# Design review: an antibody Fv against an ArsR family regulator

The target is an ArsR family transcriptional regulator from the TACK group.

Target sequence: MPTIKTWKIRPAYFVVLEILEKKGDMIDDDLFGQLKDEFEDLGYKDFNNILMRLEVSGKIRTTSMARGKRRVELIQ

Starting Fv, numbered sequentially along each chain: VH: QVQLVQSGAEVKKPGASVKVSCKAFGYTSEDFYMHWVRQAPGQGLEWVGWILINYDSTRYAQKFQGRVTMTRDTSISTAYMELSRLRSDDTAVYYCAREDFLGIIPADSWGQGTMVTVSS VL: DIQMTQSPSSVSASVGDRVTIACQASQYINSRLNWYQQRPGKAPQLLIYKASNLASGVPSRFSGSGSGTDFTLTINSLQPEDFATYYCQQSSVFTATFGGGTKLEIK

A model of the two together, with the target as the first chain:
Amino acid sequence: MPTIKTWKIRPAYFVVLEILEKKGDMIDDDLFGQLKDEFEDLGYKDFNNILMRLEVSGKIRTTSMARGKRRVELIQ
Amino acid sequence: QVQLVQSGAEVKKPGASVKVSCKAFGYTSEDFYMHWVRQAPGQGLEWVGWILINYDSTRYAQKFQGRVTMTRDTSISTAYMELSRLRSDDTAVYYCAREDFLGIIPADSWGQGTMVTVSS
Amino acid sequence: DIQMTQSPSSVSASVGDRVTIACQASQYINSRLNWYQQRPGKAPQLLIYKASNLASGVPSRFSGSGSGTDFTLTINSLQPEDFATYYCQQSSVFTATFGGGTKLEIK
């Protein structure tokens, strides 16, 4: 019988989208803080990778702001 | 390449429920939306909703809120759509369609369709 | 939910003709508009995504354009195998909605 790979991989990506849906555009540090409430082991490097993959896939846009901060928004 | 195989045709009476299955075959390493789309005879395509398989999150079109439930069993790579309180205008072919969560290509694999006939 | 309006509902054309099909969204959707082709008795197949990108294996005679709320699908030099129904579909992060479809008939 052909076998099918398991589908479960990375729930944190979708939690970012849910936070942005409920709260609107956010500064990256605030978003990171809220994401850590569910994923306490999440590092900043992991967070940056999540944002990058969501942006490359067309789910979010990040915009540079002053003092090295980014605004994160859902792509409508 | 992912192939989607759906359960066989169903004949139901008004007021009953139907549960259609969609089994995925092939490689997948990322999460997927499994969309459900229906088409009444001679009519257009109507989006019912999706389930994000690994996260186990669902979104339904407003028309179906309260009557549809989408679930999955990851151990057998199968998604389900259950529609309750059936009526004659629910007669349609029901398709499943897969869309990579982090991909840029929308639904690129469709099941063969499951005919659901609701008649008294 | 976002409503998608397609026009015309059907079109009759000859092989070699240029055909255009319109799709209008009830809300701004940027370029999140896909086109599907459905041949009789078959599941739909992706034709164009993000308004203007051809899916793999789709002939170059197909093109899509538009952004915001107004979109078009164009078939240049219509071929016999293009006899099908065409659907536009918006896909936001959380929802999807199809247009009513356009049936393309060969004269």

All structures and binding changes here are computed predictions, unconfirmed by measurement.

## Variant 1

Heavy-chain Y55->M/L102->I/I104->V replaces a tyrosine lying against target P11 and F14, a leucine against Y13 and S57, and an isoleucine grazing V56. Benchmarked against the starting sequence, the variant ranks lower for predicted binding and is dropped. It yields no reliable pose, so contacts cannot explain the loss.

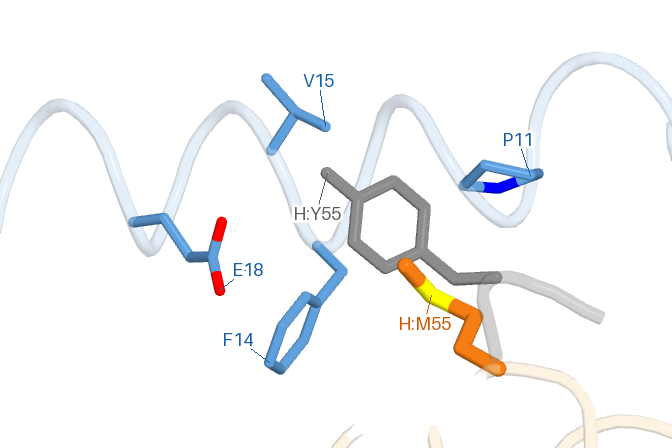
Heavy-chain Y55->M, with the old side chain gray, the new one orange, and target P11, F14, V15 and E18 blue. Dashes in these pictures mark polar contacts in a single prediction; only those that persist from model to model count as bonds in the text.

## Variant 2

Heavy-chain L102->F accompanies light-chain R32->N. The leucine touches target Y13 and S57; the arginine touches I75 and Q76 and hydrogen-bonds to the Q76 backbone. Per the model, the pair probably boosts affinity, and the variant becomes the parent sequence.

F102 meets target Y13 and R53, while N32 keeps the hydrogen bond. Heavy-chain D31 gains a hydrogen bond to target Y13, and heavy-chain F101 reaches L54. An aromatic ring plausibly suits tyrosine and arginine neighbours, though either replacement could be responsible.

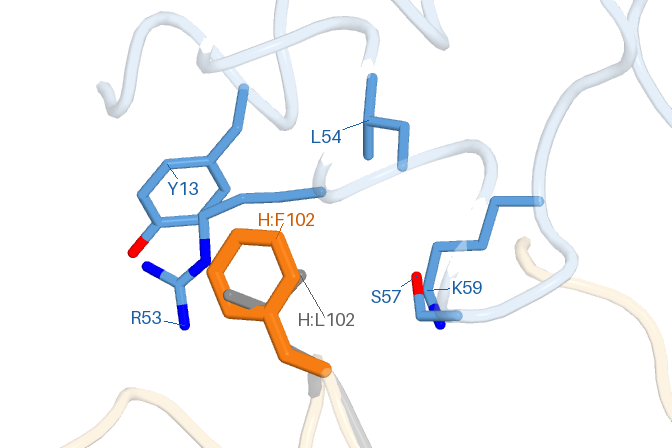
Heavy-chain L102->F near target Y13, R53, L54 and S57, with the old binder laid onto the new pose.

## Variant 3

Heavy-chain F32->V/G103->S changes a phenylalanine without steady target contact and a glycine grazing target S57 and K59. Predicted binding strength seems higher than for the parent sequence, so both replacements carry forward.

V32 stays uninvolved and S103 only brushes target K59. Heavy-chain F102 adds target S57, while heavy-chain E30 loses its salt bridge to R53. These contacts do not readily explain the gain.

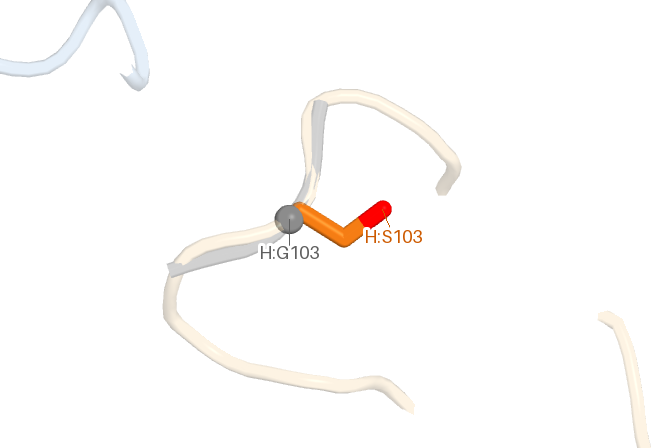
Heavy-chain G103->S, with no target residue close enough to draw.

## Variant 4

Heavy-chain Y33->L/S57->I joins light-chain S92->N. Y33 grazes target F14, heavy-chain S57 grazes P11 and F14, and S92 has no steady partner. The variant is expected to gain affinity and becomes the parent sequence.

I57 settles against target P11 and F14, and N92 hydrogen-bonds to target Q76. L33 has no steady contact, and heavy-chain F101 leaves target L54. Better cover of a nonpolar patch and the new hydrogen bond may both contribute.

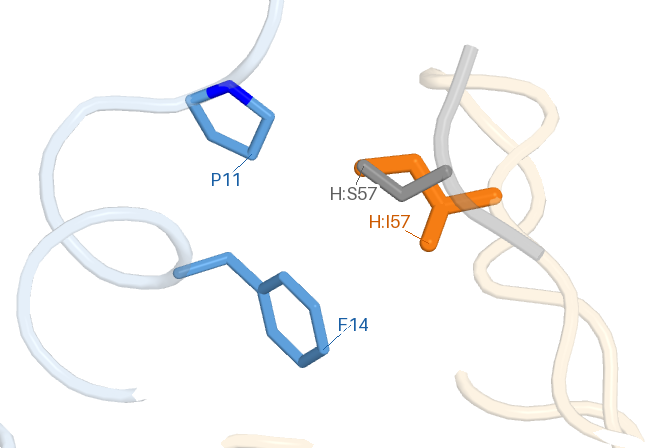
Heavy-chain S57->I beside target P11 and F14.

## Variant 5

Heavy-chain F101->V/F102->M comes with light-chain F94->Y. F101 contacts target Y13, F14, L17 and K59, with a backbone hydrogen bond to K59. F102 touches target Y13, R53 and S57, and F94 touches target F14, L17, E21 and L74.

Introduced into the parent sequence, these replacements produce a large predicted loss in binding and are discarded. No dependable pose emerges. Lost aromatic packing or a poorly accommodated hydroxyl could be responsible.

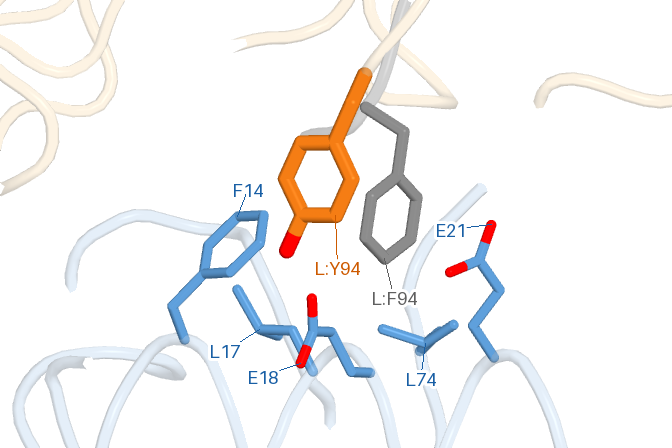
Light-chain F94->Y laid onto the earlier pose, among target F14, L17, E18, E21 and L74.

## Variant 6

Heavy-chain N54->V/R59->Y replaces an asparagine without steady contact and an arginine salt-bridged to target E18. Benchmarked against the parent sequence, the variant ranks lower for modelled binding and is set aside.

V54 remains uninvolved, Y59 rests on target F14, and heavy-chain Y55 reaches Y13. The added packing apparently fails to make up for losing a positive charge beside the target's glutamates.

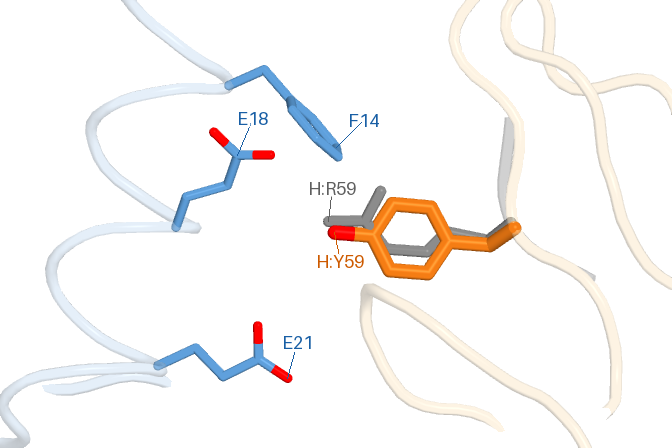
Heavy-chain R59->Y beside target F14, E18 and E21.

## Variant 7

Heavy-chain W50->I/F102->E is combined with light-chain N30->L. W50 lies against target F14, F102 against target Y13, R53 and S57, and N30 against target I75. Per the model, the combination probably lowers affinity sharply, and the parent sequence stands.

Without a trustworthy pose, the cause is uncertain. Glutamate could in principle pair with target R53, but the variant gives up broad aromatic surfaces.

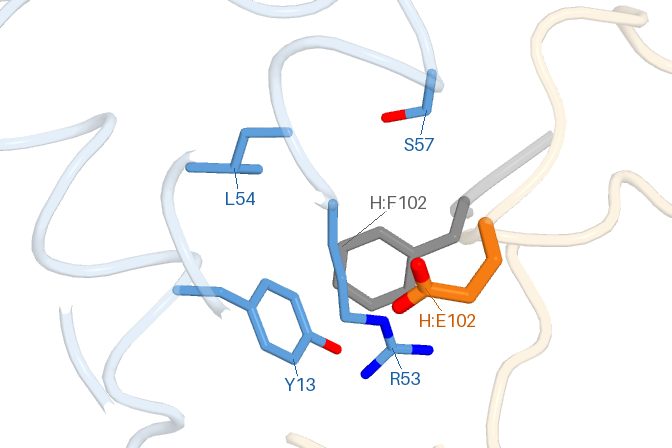
Heavy-chain F102->E laid onto the earlier pose, near target Y13, R53, L54 and S57.

## Variant 8

Heavy-chain N54->G/D100->E and light-chain S31->T alter residues with no steady target contact. Computed binding strength seems about level with the parent sequence, which is retained.

The new residues also stay off the target, which probably explains the tolerance. Heavy-chain S103 gains a backbone hydrogen bond to target K59 without evident benefit.

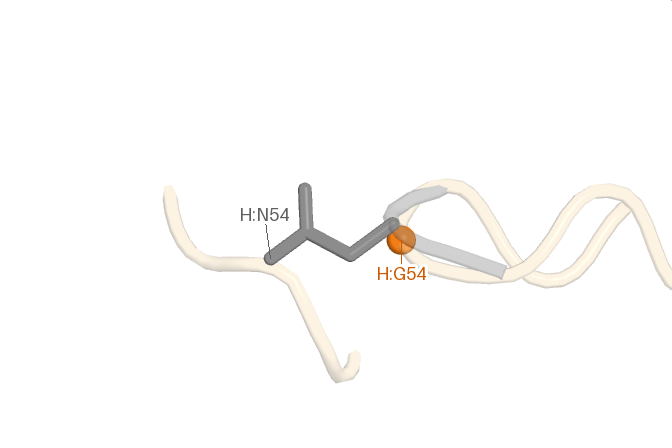
Heavy-chain N54->G, with no target residue near enough to show.

## Variant 9

Heavy-chain D56->G/F102->W accompanies light-chain S31->T. Only F102 steadily touches the target, at Y13, R53 and S57. The variant is predicted to gain affinity, and all three replacements carry forward.

W102 contacts target Y13, R53 and L54, while G56 and T31 stay clear. Heavy-chain E30 regains its salt bridge to target R53, and heavy-chain I57 leaves P11. The larger ring reaching nonpolar L54 is a plausible cause, though it is not tested alone.

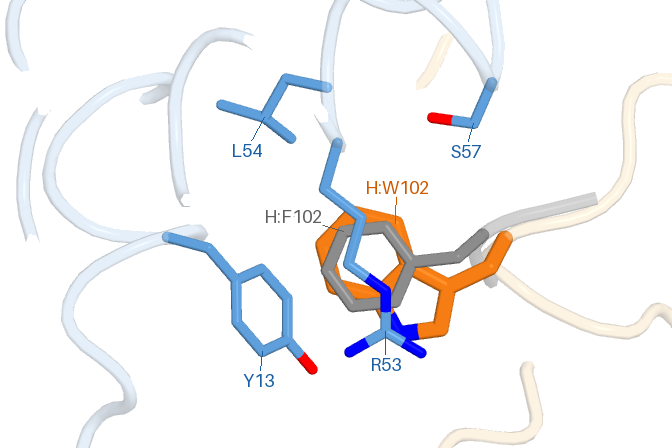
Heavy-chain F102->W beside target Y13, R53, L54 and S57.

## Variant 10

Heavy-chain W102->M removes the ring against target Y13, R53 and L54, and light-chain F94->L removes the one against target F14, L17, E21 and L74. Introduced into the parent sequence, the pair produces a large computed loss in binding and is dropped.

M102 keeps the same partners, but L94 retains only target E21. The heavy-chain E30 salt bridge disappears, although heavy-chain I57 regains target P11. Lost nonpolar packing at light-chain 94 is the likeliest explanation, with methionine possibly adding to the cost.

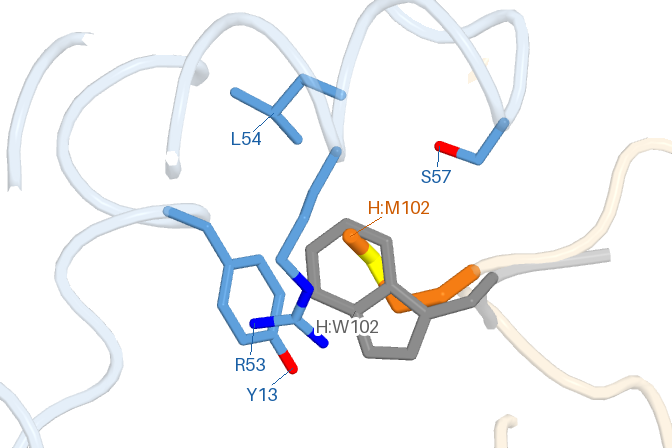
Heavy-chain W102->M beside target Y13, R53, L54 and S57.

## Variant 11

Heavy-chain I57->V shortens a side chain on target F14, and light-chain N92->V replaces one now only grazing target I75 and Q76. Benchmarked against the parent sequence, the variant ranks about equally for predicted binding and is not adopted.

V57 touches target R10 and F14, and V92 touches target Q76. Valine seems to preserve enough nonpolar cover of F14.

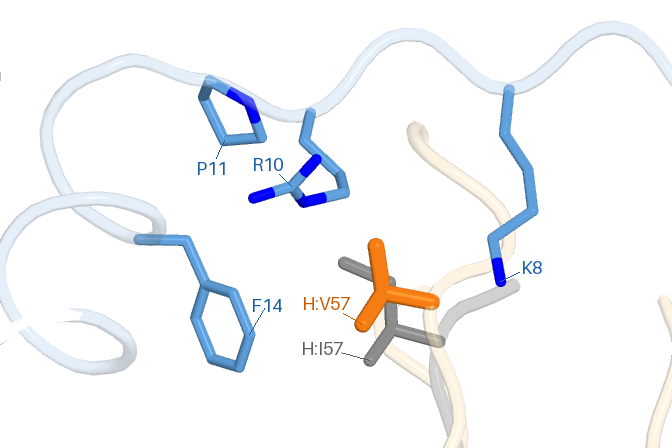
Heavy-chain I57->V near target K8, R10, P11 and F14.

## Variant 12

Heavy-chain W102->G joins light-chain I29->S/N32->L. W102 covers target Y13, R53 and L54, I29 grazes target Q76, and N32 hydrogen-bonds to that residue's backbone. Per the model, these replacements probably lower affinity, so none is kept.

The new residues only brush the target. Heavy-chain E30 loses its salt bridge and heavy-chain F101 leaves target F14. Heavy-chain I104 reaches target G58, and light-chain N30 forms a backbone-to-backbone hydrogen bond with Q76, apparently too little to offset the lost contacts.

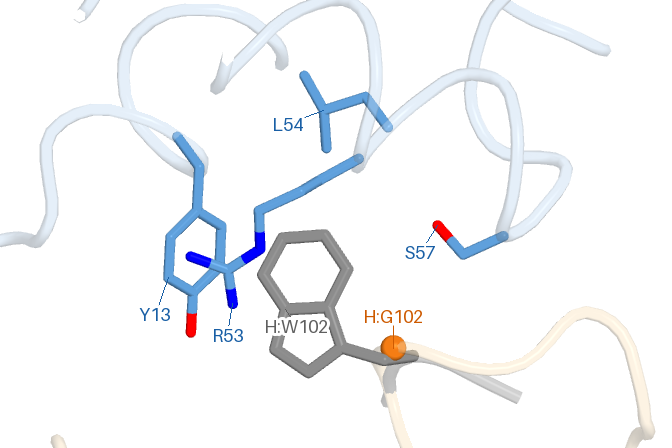
Heavy-chain W102->G beside target Y13, R53, L54 and S57.

## Variant 13

Heavy-chain I104->T changes a residue resting on target S57, and light-chain N30->G changes one grazing target R61. Predicted binding strength seems roughly level with the parent sequence, which stays.

T104 keeps the contact, G30 has no steady partner, and heavy-chain Y55 adds target Y13. Threonine, branched like isoleucine, may serve equally well beside a small polar serine.

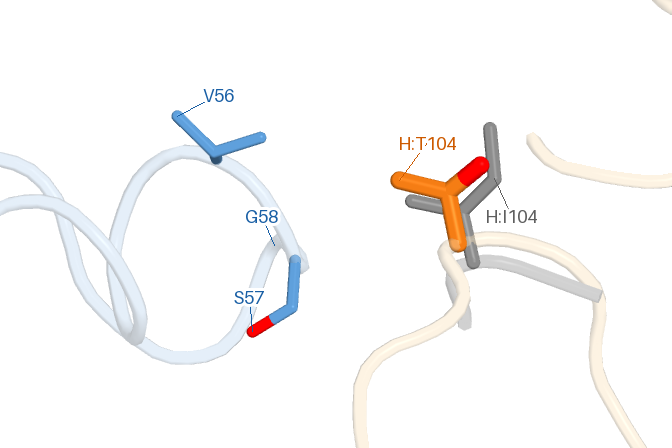
Heavy-chain I104->T near target V56, S57 and G58.

## Variant 14

Heavy-chain L52->G/Y55->D replaces a leucine brushing target Y13 and F14 and a tyrosine lying on P11. The variant is expected to lose a great deal of affinity and is discarded.

No pose is reliable. Aspartate is probably a poor partner for proline's nonpolar ring, and glycine may loosen CDR-H2, but the effects cannot be separated.

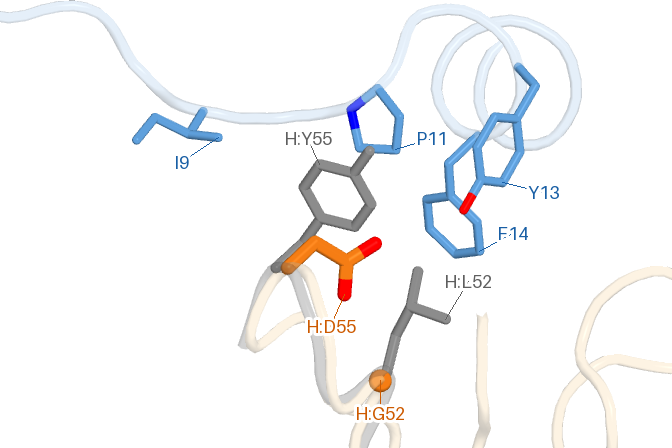
Heavy-chain L52->G/Y55->D laid onto the earlier pose, near target I9, P11, Y13 and F14.

## Variant 15

Heavy-chain L52->H/I57->L changes the leucine grazing target Y13 and F14 and the isoleucine against F14. Introduced into the parent sequence, the pair produces a modelled loss in binding and is not kept.

H52 hydrogen-bonds to target Y13, and L57 touches target R10 and F14. Contacts alone do not explain the loss; burying a polar histidine may cost more than its hydrogen bond returns.

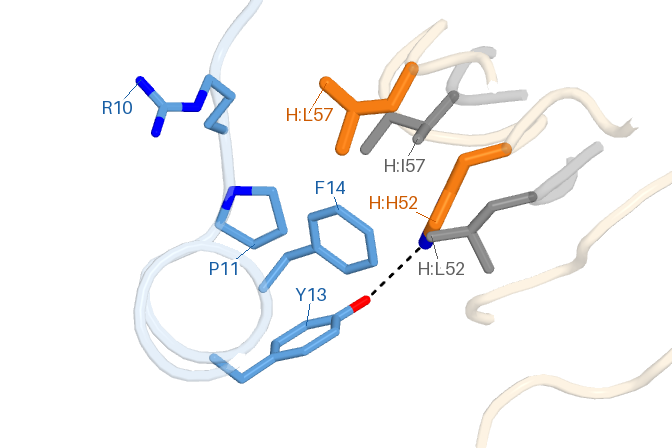
Heavy-chain L52->H/I57->L near target R10, P11, Y13 and F14.

## Variant 16

Heavy-chain F101->Y accompanies light-chain Y28->R. F101 contacts target Y13, F14 and K59, with a backbone hydrogen bond to K59; Y28 has no steady partner. Benchmarked against the parent sequence, the variant ranks about equally for predicted binding, leaving the parent unchanged.

Y101 keeps everything except target F14, R28 grazes target Q76, and heavy-chain Y55 adds target Y13. Preserving the ring and backbone bond may be sufficient.

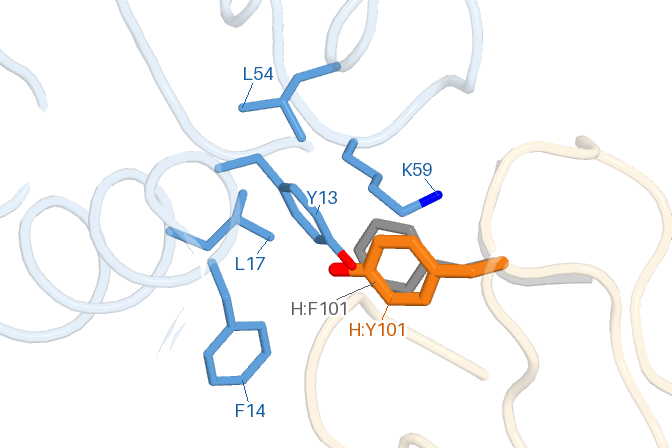
Heavy-chain F101->Y among target Y13, F14, L17, L54 and K59.

## The resulting design

Variant 9 is the overall best, with predicted binding far above the start. It carries heavy-chain F32->V/Y33->L/D56->G/S57->I/L102->W/G103->S and light-chain S31->T/R32->N/S92->N.

Final Fv: VH: QVQLVQSGAEVKKPGASVKVSCKAFGYTSEDVLMHWVRQAPGQGLEWVGWILINYGITRYAQKFQGRVTMTRDTSISTAYMELSRLRSDDTAVYYCAREDFWSIIPADSWGQGTMVTVSS VL: DIQMTQSPSSVSASVGDRVTIACQASQYINTNLNWYQQRPGKAPQLLIYKASNLASGVPSRFSGSGSGTDFTLTINSLQPEDFATYYCQQSNVFTATFGGGTKLEIK

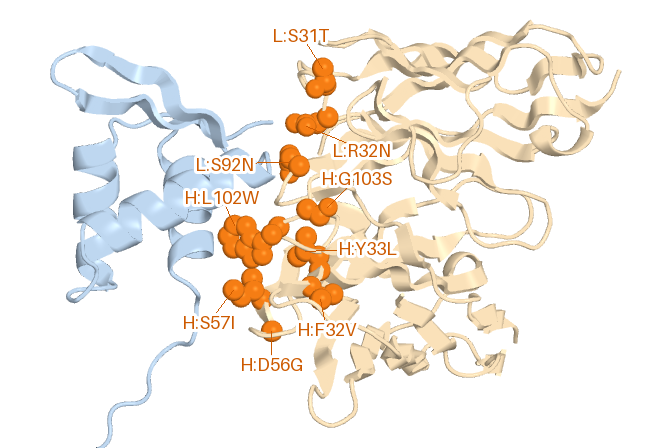
The whole final complex, with the target pale blue, the binder pale orange, and side chains that differ from the start as orange spheres.

## What this target wants

The predictions favor aromatic cover around target Y13, F14 and L17. That means phenylalanine at light-chain 94, phenylalanine or tyrosine at heavy-chain 101, and a large ring at heavy-chain 102, where tryptophan also reaches target R53 and L54. Around target P11 and F14, they favor heavy-chain W50, L52 and Y55, with isoleucine or valine at 57.

The favored polar partners are heavy-chain R59 for target E18 or E21, heavy-chain E30 for R53, heavy-chain D31 for Y13, and light-chain N32 for the Q76 backbone. Heavy-chain 100 and 104 and light-chain 28 and 31 appear more tolerant.

Avoid trading the interface rings for smaller aliphatic or acidic residues, or removing the charge at heavy-chain 59. Every variant combines replacements, so these single-position preferences remain inferences.